Q: The target is the YcgL domain-containing protein WQ56_16650 from Pseudomonadota.

Target sequence: MHAYVYKSQRKADTYVYLAARDAFDVLPAPLRAELGALAFVLDVALTPDRRLARENPAHVRENLQAQGFHLQMPPRAAADPLTEDWSGDA

Starting nanobody: ELQLVESGGGLVQAGGSLTVSCAASGRTISIFLMGWSRQAPGKERELVAVIDLNGRKKYADTVKGRFTISRDNAKNTLYLQMNSLKPEDTAMYYCAAHDFFDGGKYYWGQGTQVTVSG

Predicted complex (target, then binder):
Amino acid sequence: MHAYVYKSQRKADTYVYLAARDAFDVLPAPLRAELGALAFVLDVALTPDRRLARENPAHVRENLQAQGFHLQMPPRAAADPLTEDWSGDA
Amino acid sequence: ELQLVESGGGLVQAGGSLTVSCAASGRTISIFLMGWSRQAPGKERELVAVIDLNGRKKYADTVKGRFTISRDNAKNTLYLQMNSLKPEDTAMYYCAAHDFFDGGKYYWGQGTQVTVSG
Repeated sequence: MHAYVYKSQRKADTYVYLAARDAFDVLPAPLRAELGALAFVLDVALTPDRRLARENPAHVRENLQAQGFHLQMPPRAAADPLTEDWSGDA
Repeated sequence: ELQLVESGGGLVQAGGSLTVSCAASGRTISIFLMGWSRQAPGKERELVAVIDLNGRKKYADTVKGRFTISRDNAKNTLYLQMNSLKPEDTAMYYCAAHDFFDGGKYYWGQGTQVTVSG
């Protein structure tokens, strides 16, 4: 499975993976509005052995299969009241 | 401006189940990191469950396996299904939202009381 990666031009360090090239209509309209313009960066093969620097490839594949996109957000601040240690996620 | 209103709290016997809801207005919840926190009298507020913009869910160890967070974007509503309730779950339950796209602002509801007897 290939993912097509786009960078938000409005929100810093924010990327969108799409299951199909330029298939922006899979994004909920409010989310697309907040992301603004999306510039193509690259495509990547999500093979079983693929490693990603900041994302879990299995989660990316699951999201692409279920909803057609995956949102990569920048790292969160340590004092975030809605964030506990995310490392406990299965 | 996002407004959050919790409902569905009440008195329930130990071992029972309850669903609390958080109705959102003013903005769609699809662009927020959403979560539930709770606070028992004389204790610190603790994070119970979160759901991110991709729909990924995480839970506090004390509720894992018993509680389920979910979100219905069409109804603009966040849910917490609570099963196998214990007296220790007695608390005011707060809905929270983190606006990732607008400076990282946080929104909180007024809370709904859940009381577990027995």

The structures and binding outcomes here all come from computation, not measurement.

In the first round, would F101Y in the binder's CDR3 tighten or loosen the grip on the target?

A: Neither, the predictions suggest. The mutation adds a hydroxyl to the ring, but neither version has a reliable bound pose from which to read contacts. The starting design remains the baseline.

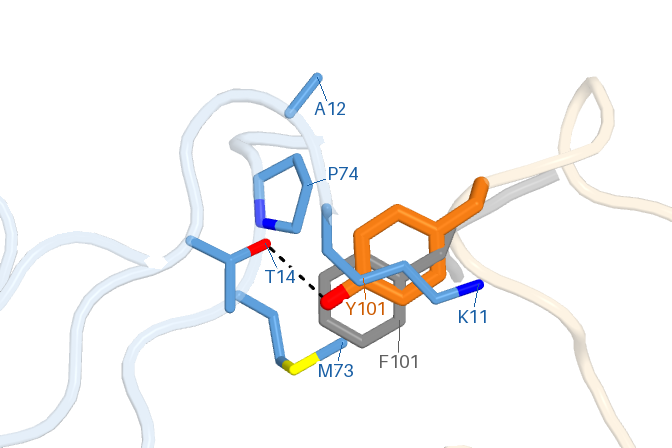
F101Y near target K11, T14 and M73, with the old binder overlaid on the new pose, the old side chain gray, the new one orange and target residues blue. Here and below, any dashes link polar atoms that lie close in one sampled model; a bond that most other predictions lack is treated as absent in the text.

Q: Should I31Y, in CDR1, be avoided?

A: Yes, predicted binding drops. Tyrosine is bulkier and more polar than isoleucine, but with both poses uncertain, the cause is unclear. The binder keeps I31.

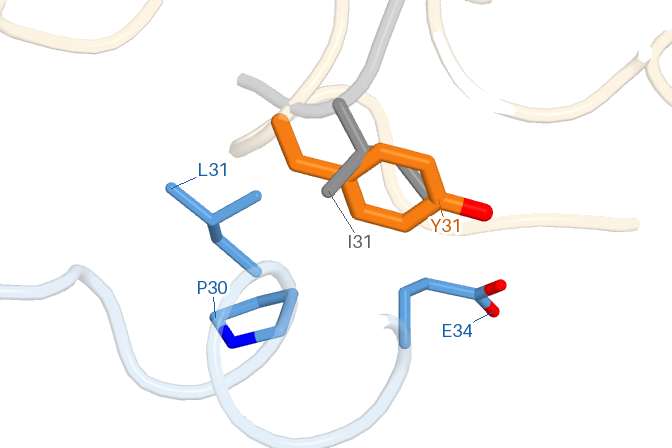
I31Y beside target P30, L31 and E34.

Q: What happens to binding if we go with L33T, also in CDR1?

A: It is predicted to improve. The previously uncertain pose becomes well defined, with binder T33 resting against target T83. A smaller, more polar side chain may fit here more easily. L33T joins the baseline.

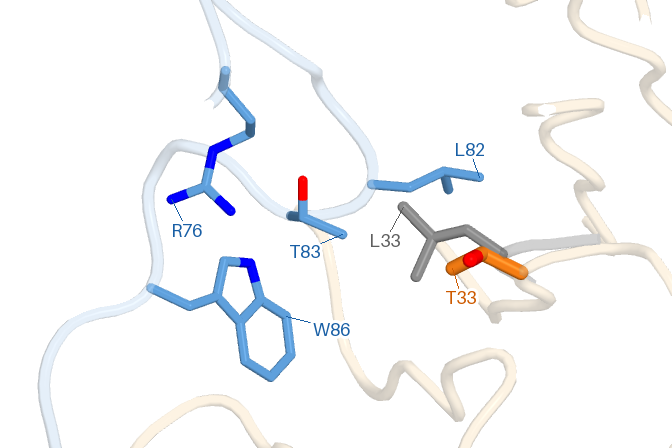
L33T among target R76, L82, T83 and W86.

Q: Could A97L in CDR3 cost the binder some of its grip?

A: Yes, the modelled grip loosens greatly. Alanine only grazes target L82, and with leucine no dependable pose emerges. There may be too little room for a larger side chain, so alanine stays.

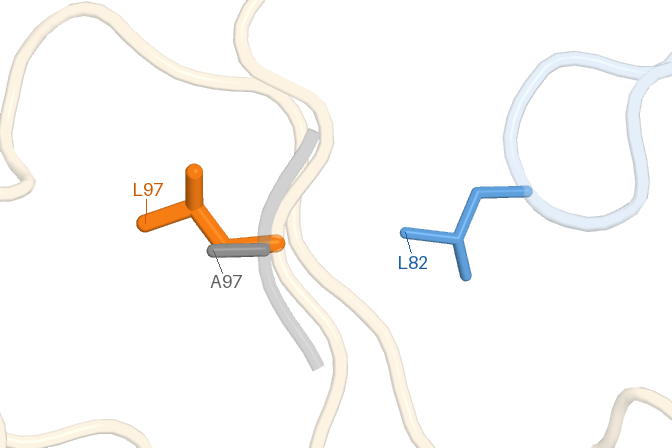
A97L with target L82.

Q: Would T28S in CDR1 tighten or loosen the hold?

A: Tighten it, by prediction. Both residues lie against target P30, but binder S30 now also meets target P28. Dropping threonine's methyl group perhaps lets the loop settle closer. T28S is carried forward.

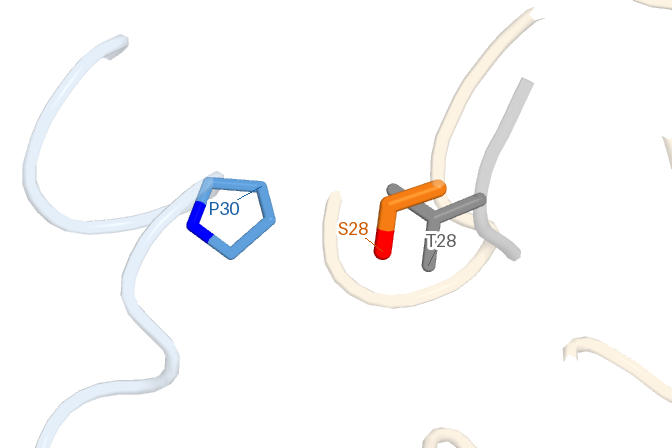
T28S next to target P30.

Q: Is F101R a mutation to avoid?

A: Yes, computed binding falls sharply. In the current baseline, the ring nestles against target K11, L31, E34 and L35, whereas the arginine variant cannot be placed reliably. The leucines and lysine probably make a poor home for a positive charge. Phenylalanine stays.

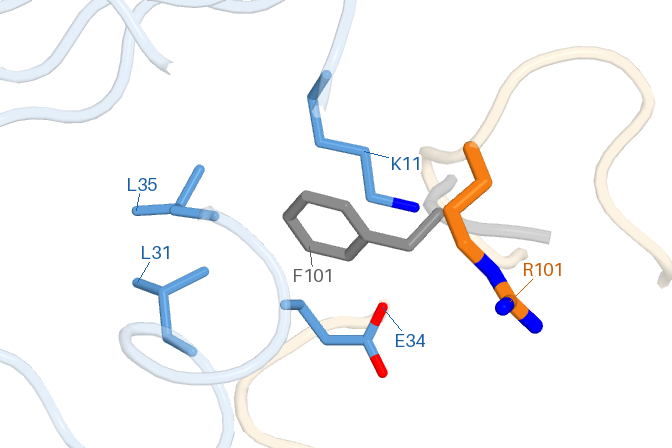
F101R among target K11, L31, E34 and L35.

Q: What does S28N do to binding in this round?

A: Nothing really; the prediction is roughly unchanged. Asparagine touches target P30 as serine does, so another compact polar residue seems acceptable. The baseline keeps serine.

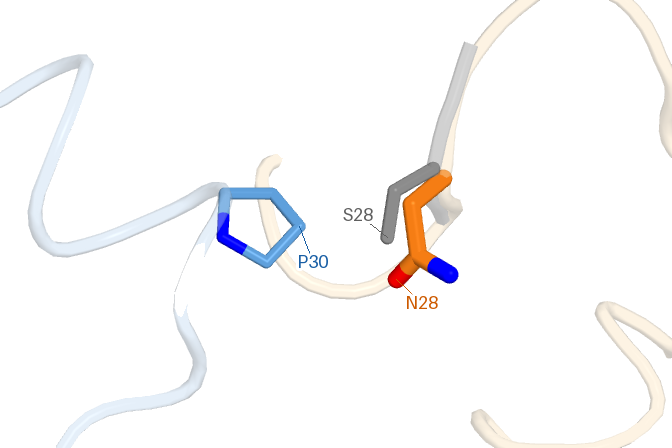
S28N beside target P30.

Q: Could S28I weaken the grip?

A: Yes, it is expected to loosen. Contact with target P30 persists, so contacts alone don't explain the loss. Isoleucine and threonine both branch near the backbone and both trail serine, suggesting that this shape suits the loop less well. Serine stays.

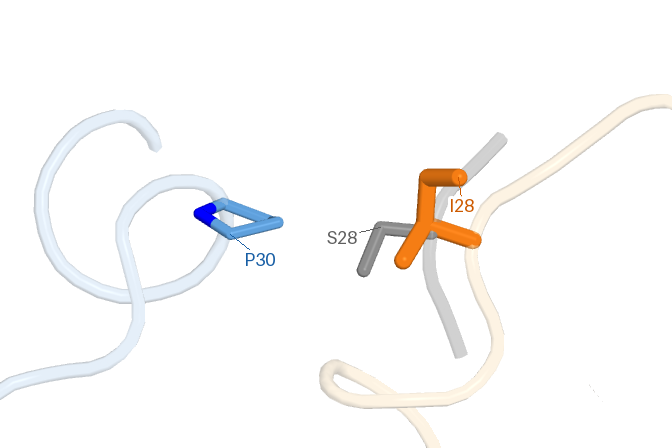
S28I with target P30.

Q: In CDR2, would N54H tighten or loosen the grip?

A: Loosen it considerably, in the prediction. Asparagine leans on target L71 and hydrogen-bonds to its backbone, while its own backbone bonds to target Q67. Histidine keeps all that and also touches target N63, F69 and H70, but binder S30 loses target P28. The ring may shift the binder unfavorably despite its extra contacts, and it is not kept.

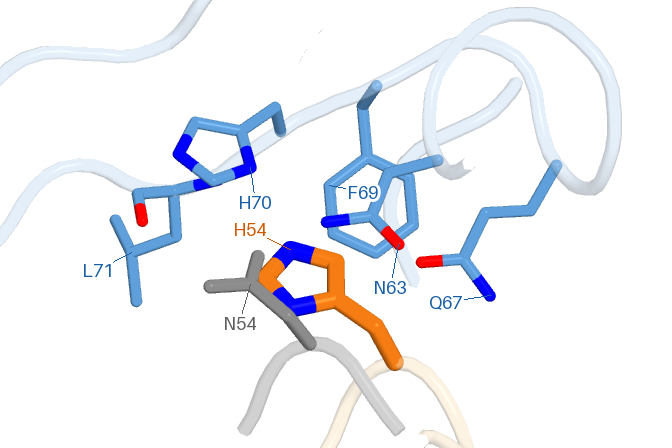
N54H among target N63, Q67, F69, H70 and L71.

Q: Should we steer clear of I31K?

A: Yes, predicted binding drops steeply. Isoleucine sits against target P30, L31 and E34. Lysine forms a salt bridge with that glutamate and still reaches the proline, but loses the leucine. The charge pair apparently cannot replace the hydrophobic fit, so isoleucine remains.

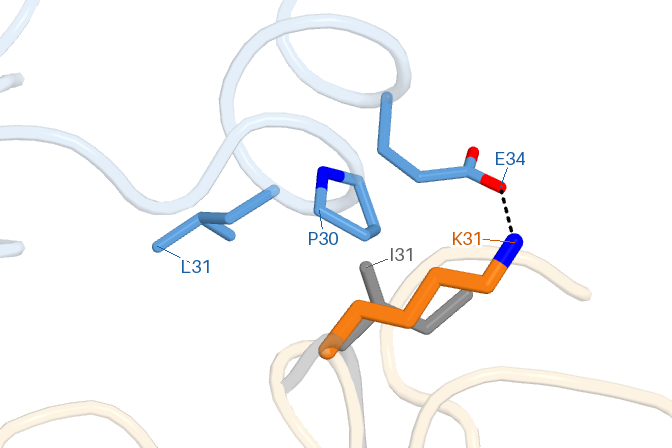
I31K near target P30, L31 and E34.

Q: What happens if we go with N54F?

A: Modelled binding gets much weaker, and the pose becomes uncertain. Phenylalanine's side chain cannot hydrogen-bond to the backbone of target L71 as asparagine's does, and its bulk may add to the trouble. The baseline stands.

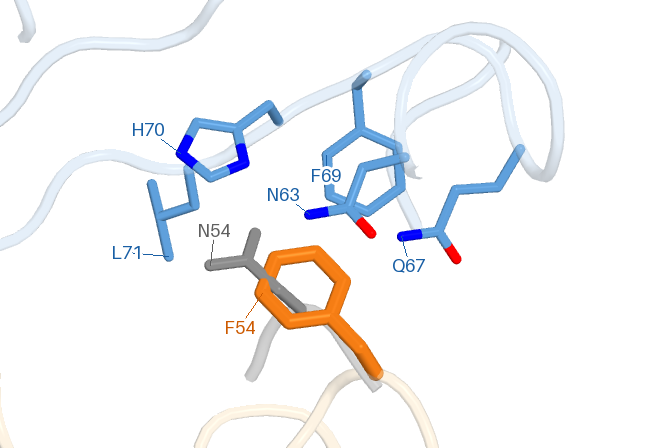
N54F with target N63, Q67, F69, H70 and L71.

Q: Could N54S cost the binder some grip?

A: Yes, a great deal of its predicted grip. Asparagine's bonds to target Q67 and L71 give way to a complex too uncertain to interpret. Serine is polar but perhaps too short to substitute, so asparagine stays.

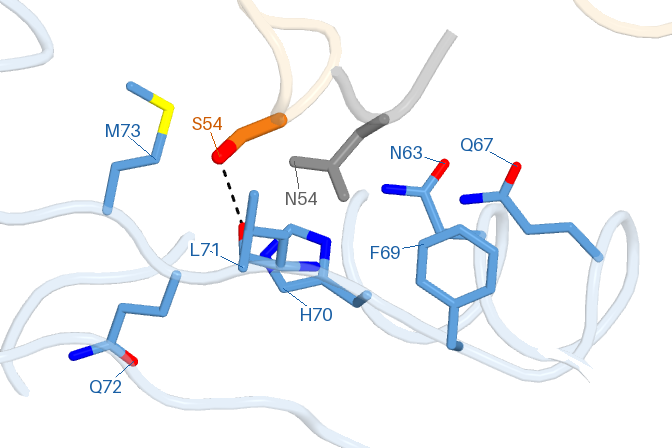
N54S near target N63, Q67, L71 and M73.

Q: Back in CDR1, would S30L tighten or loosen the hold?

A: Tighten it, according to the computation. Leucine meets target P28 as serine does, probably offering the proline ring more nonpolar surface. Elsewhere, binder F100 gains contact with target T14. S30L enters the baseline.

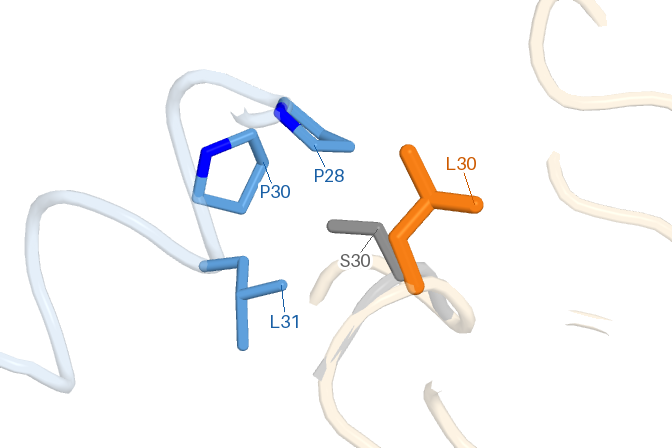
S30L beside target P28, P30 and L31.

Q: On this baseline, should N54H be avoided?

A: Yes, expected binding again drops heavily. Histidine retains the bond to target L71 and touches target N63, F69 and H70, but the bond to target Q67 disappears, and binder L53 comes off target L71. The ring seems to disturb the loop's seating and is left out.

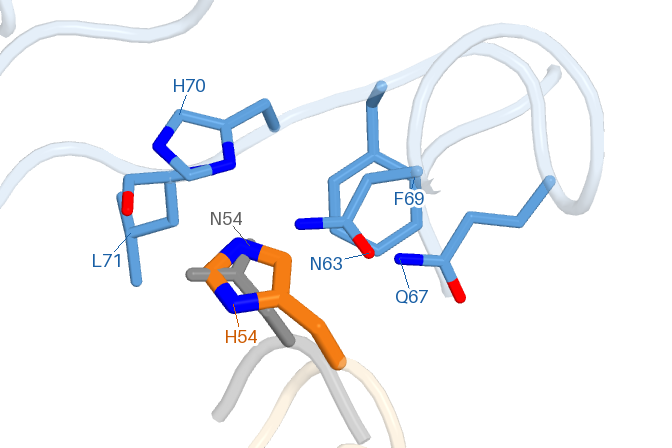
N54H with target N63, Q67, F69, H70 and L71.

Q: And what happens to binding with N54S now?

A: It gets far weaker in the prediction. Serine still bonds to the backbone of target L71, but its own backbone pairs with target H59 and N63 instead of Q67. Binder R56 trades its hydrogen bond to target H59 for a salt bridge with target E55, binder D52 gains target M73, and binder F100 loses target T14. This looks like a shift into a poorer arrangement. Asparagine remains.

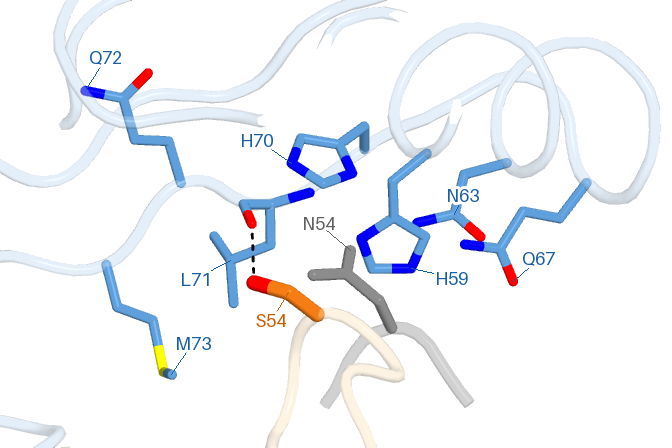
N54S among target H59, N63, Q67 and L71.

Q: Could R27Y in CDR1 cost some grip?

A: Yes, the computed grip loosens. Arginine forms a salt bridge with target E34, while tyrosine finds no lasting partner. Losing that charge pair is the likely cause, and arginine stays.

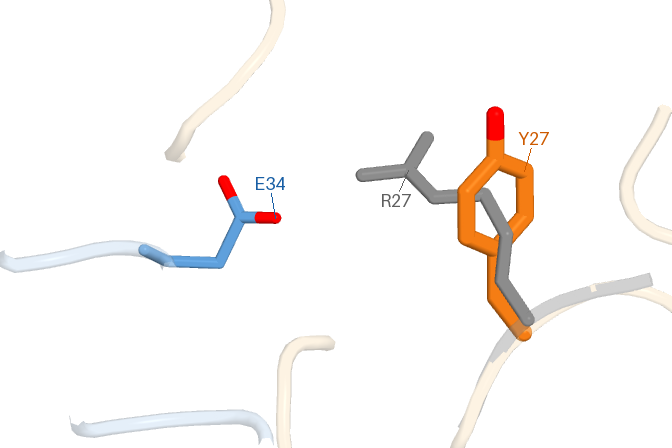
R27Y with target E34.

Q: Would F100V in CDR3 tighten or loosen the grip?

A: It is predicted to tighten it. Phenylalanine touches target K11, T14, M73 and P74, with a backbone hydrogen bond to that lysine. Valine touches only target M73 and A77. Binder F101 loses target L31, but binder D102 gains a salt bridge with target K11, and binder D52 reaches target M73. The smaller residue may let the loops settle better. F100V is kept.

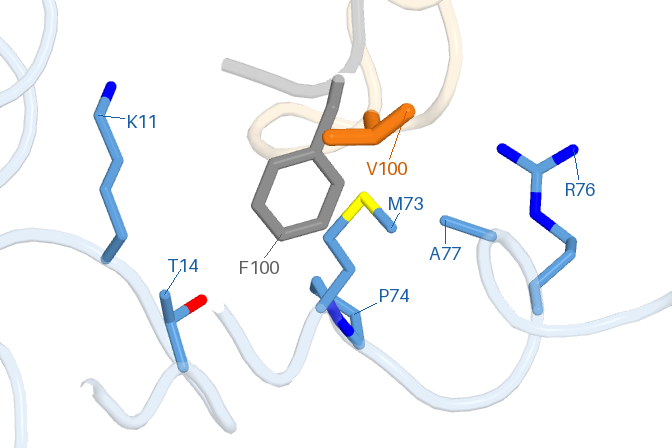
F100V among target K11, T14, M73, P74 and A77.

Q: Which design ranks best overall?

A: The one combining T28S, S30L, L33T and F100V, which is predicted to bind far better than the start and has a confidently modelled interface.

Its sequence: ELQLVESGGGLVQAGGSLTVSCAASGRSILIFTMGWSRQAPGKERELVAVIDLNGRKKYADTVKGRFTISRDNAKNTLYLQMNSLKPEDTAMYYCAAHDVFDGGKYYWGQGTQVTVSG

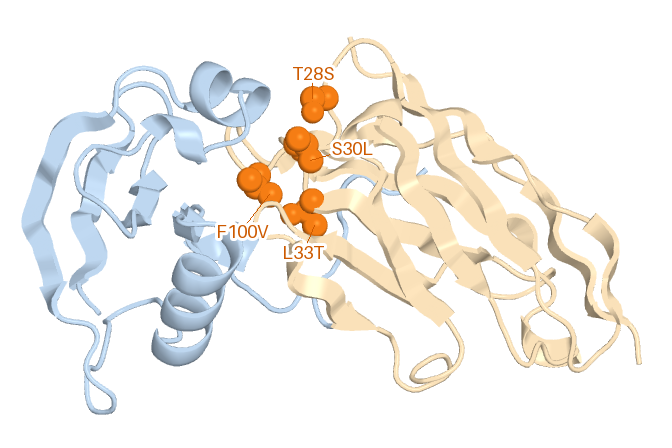
The whole final complex, with the target pale blue, the binder pale orange and side chains that differ from the start as orange spheres.

Q: What does this target want from a binder?

A: In CDR1, the predictions favor arginine at 27 for target E34, serine or asparagine at 28 beside target P30, and aliphatic residues at 30 and 31, leucine and isoleucine, against target P28 and P30. They prefer threonine to leucine at 33, though it has no clear contact in the final complex.

In CDR2, they strongly favor asparagine at 54, bonded to target Q67 and L71. In CDR3, they favor a small alanine at 97, valine at 100 against target M73 and A77, and an aromatic ring at 101 against target K11, T14, E34 and L35.

Binder L47, V50, A96, H98, Y106 and W108 also surround target W86, while binder K58 and D102 pair with target D80 and K11, although no round tests those positions.

The predictions argue against losing the binder's charge at 27, branching near the backbone at 28, tyrosine at 31, positive charge at 31 or 101, extra bulk at 97, and either rings or a shorter serine at 54.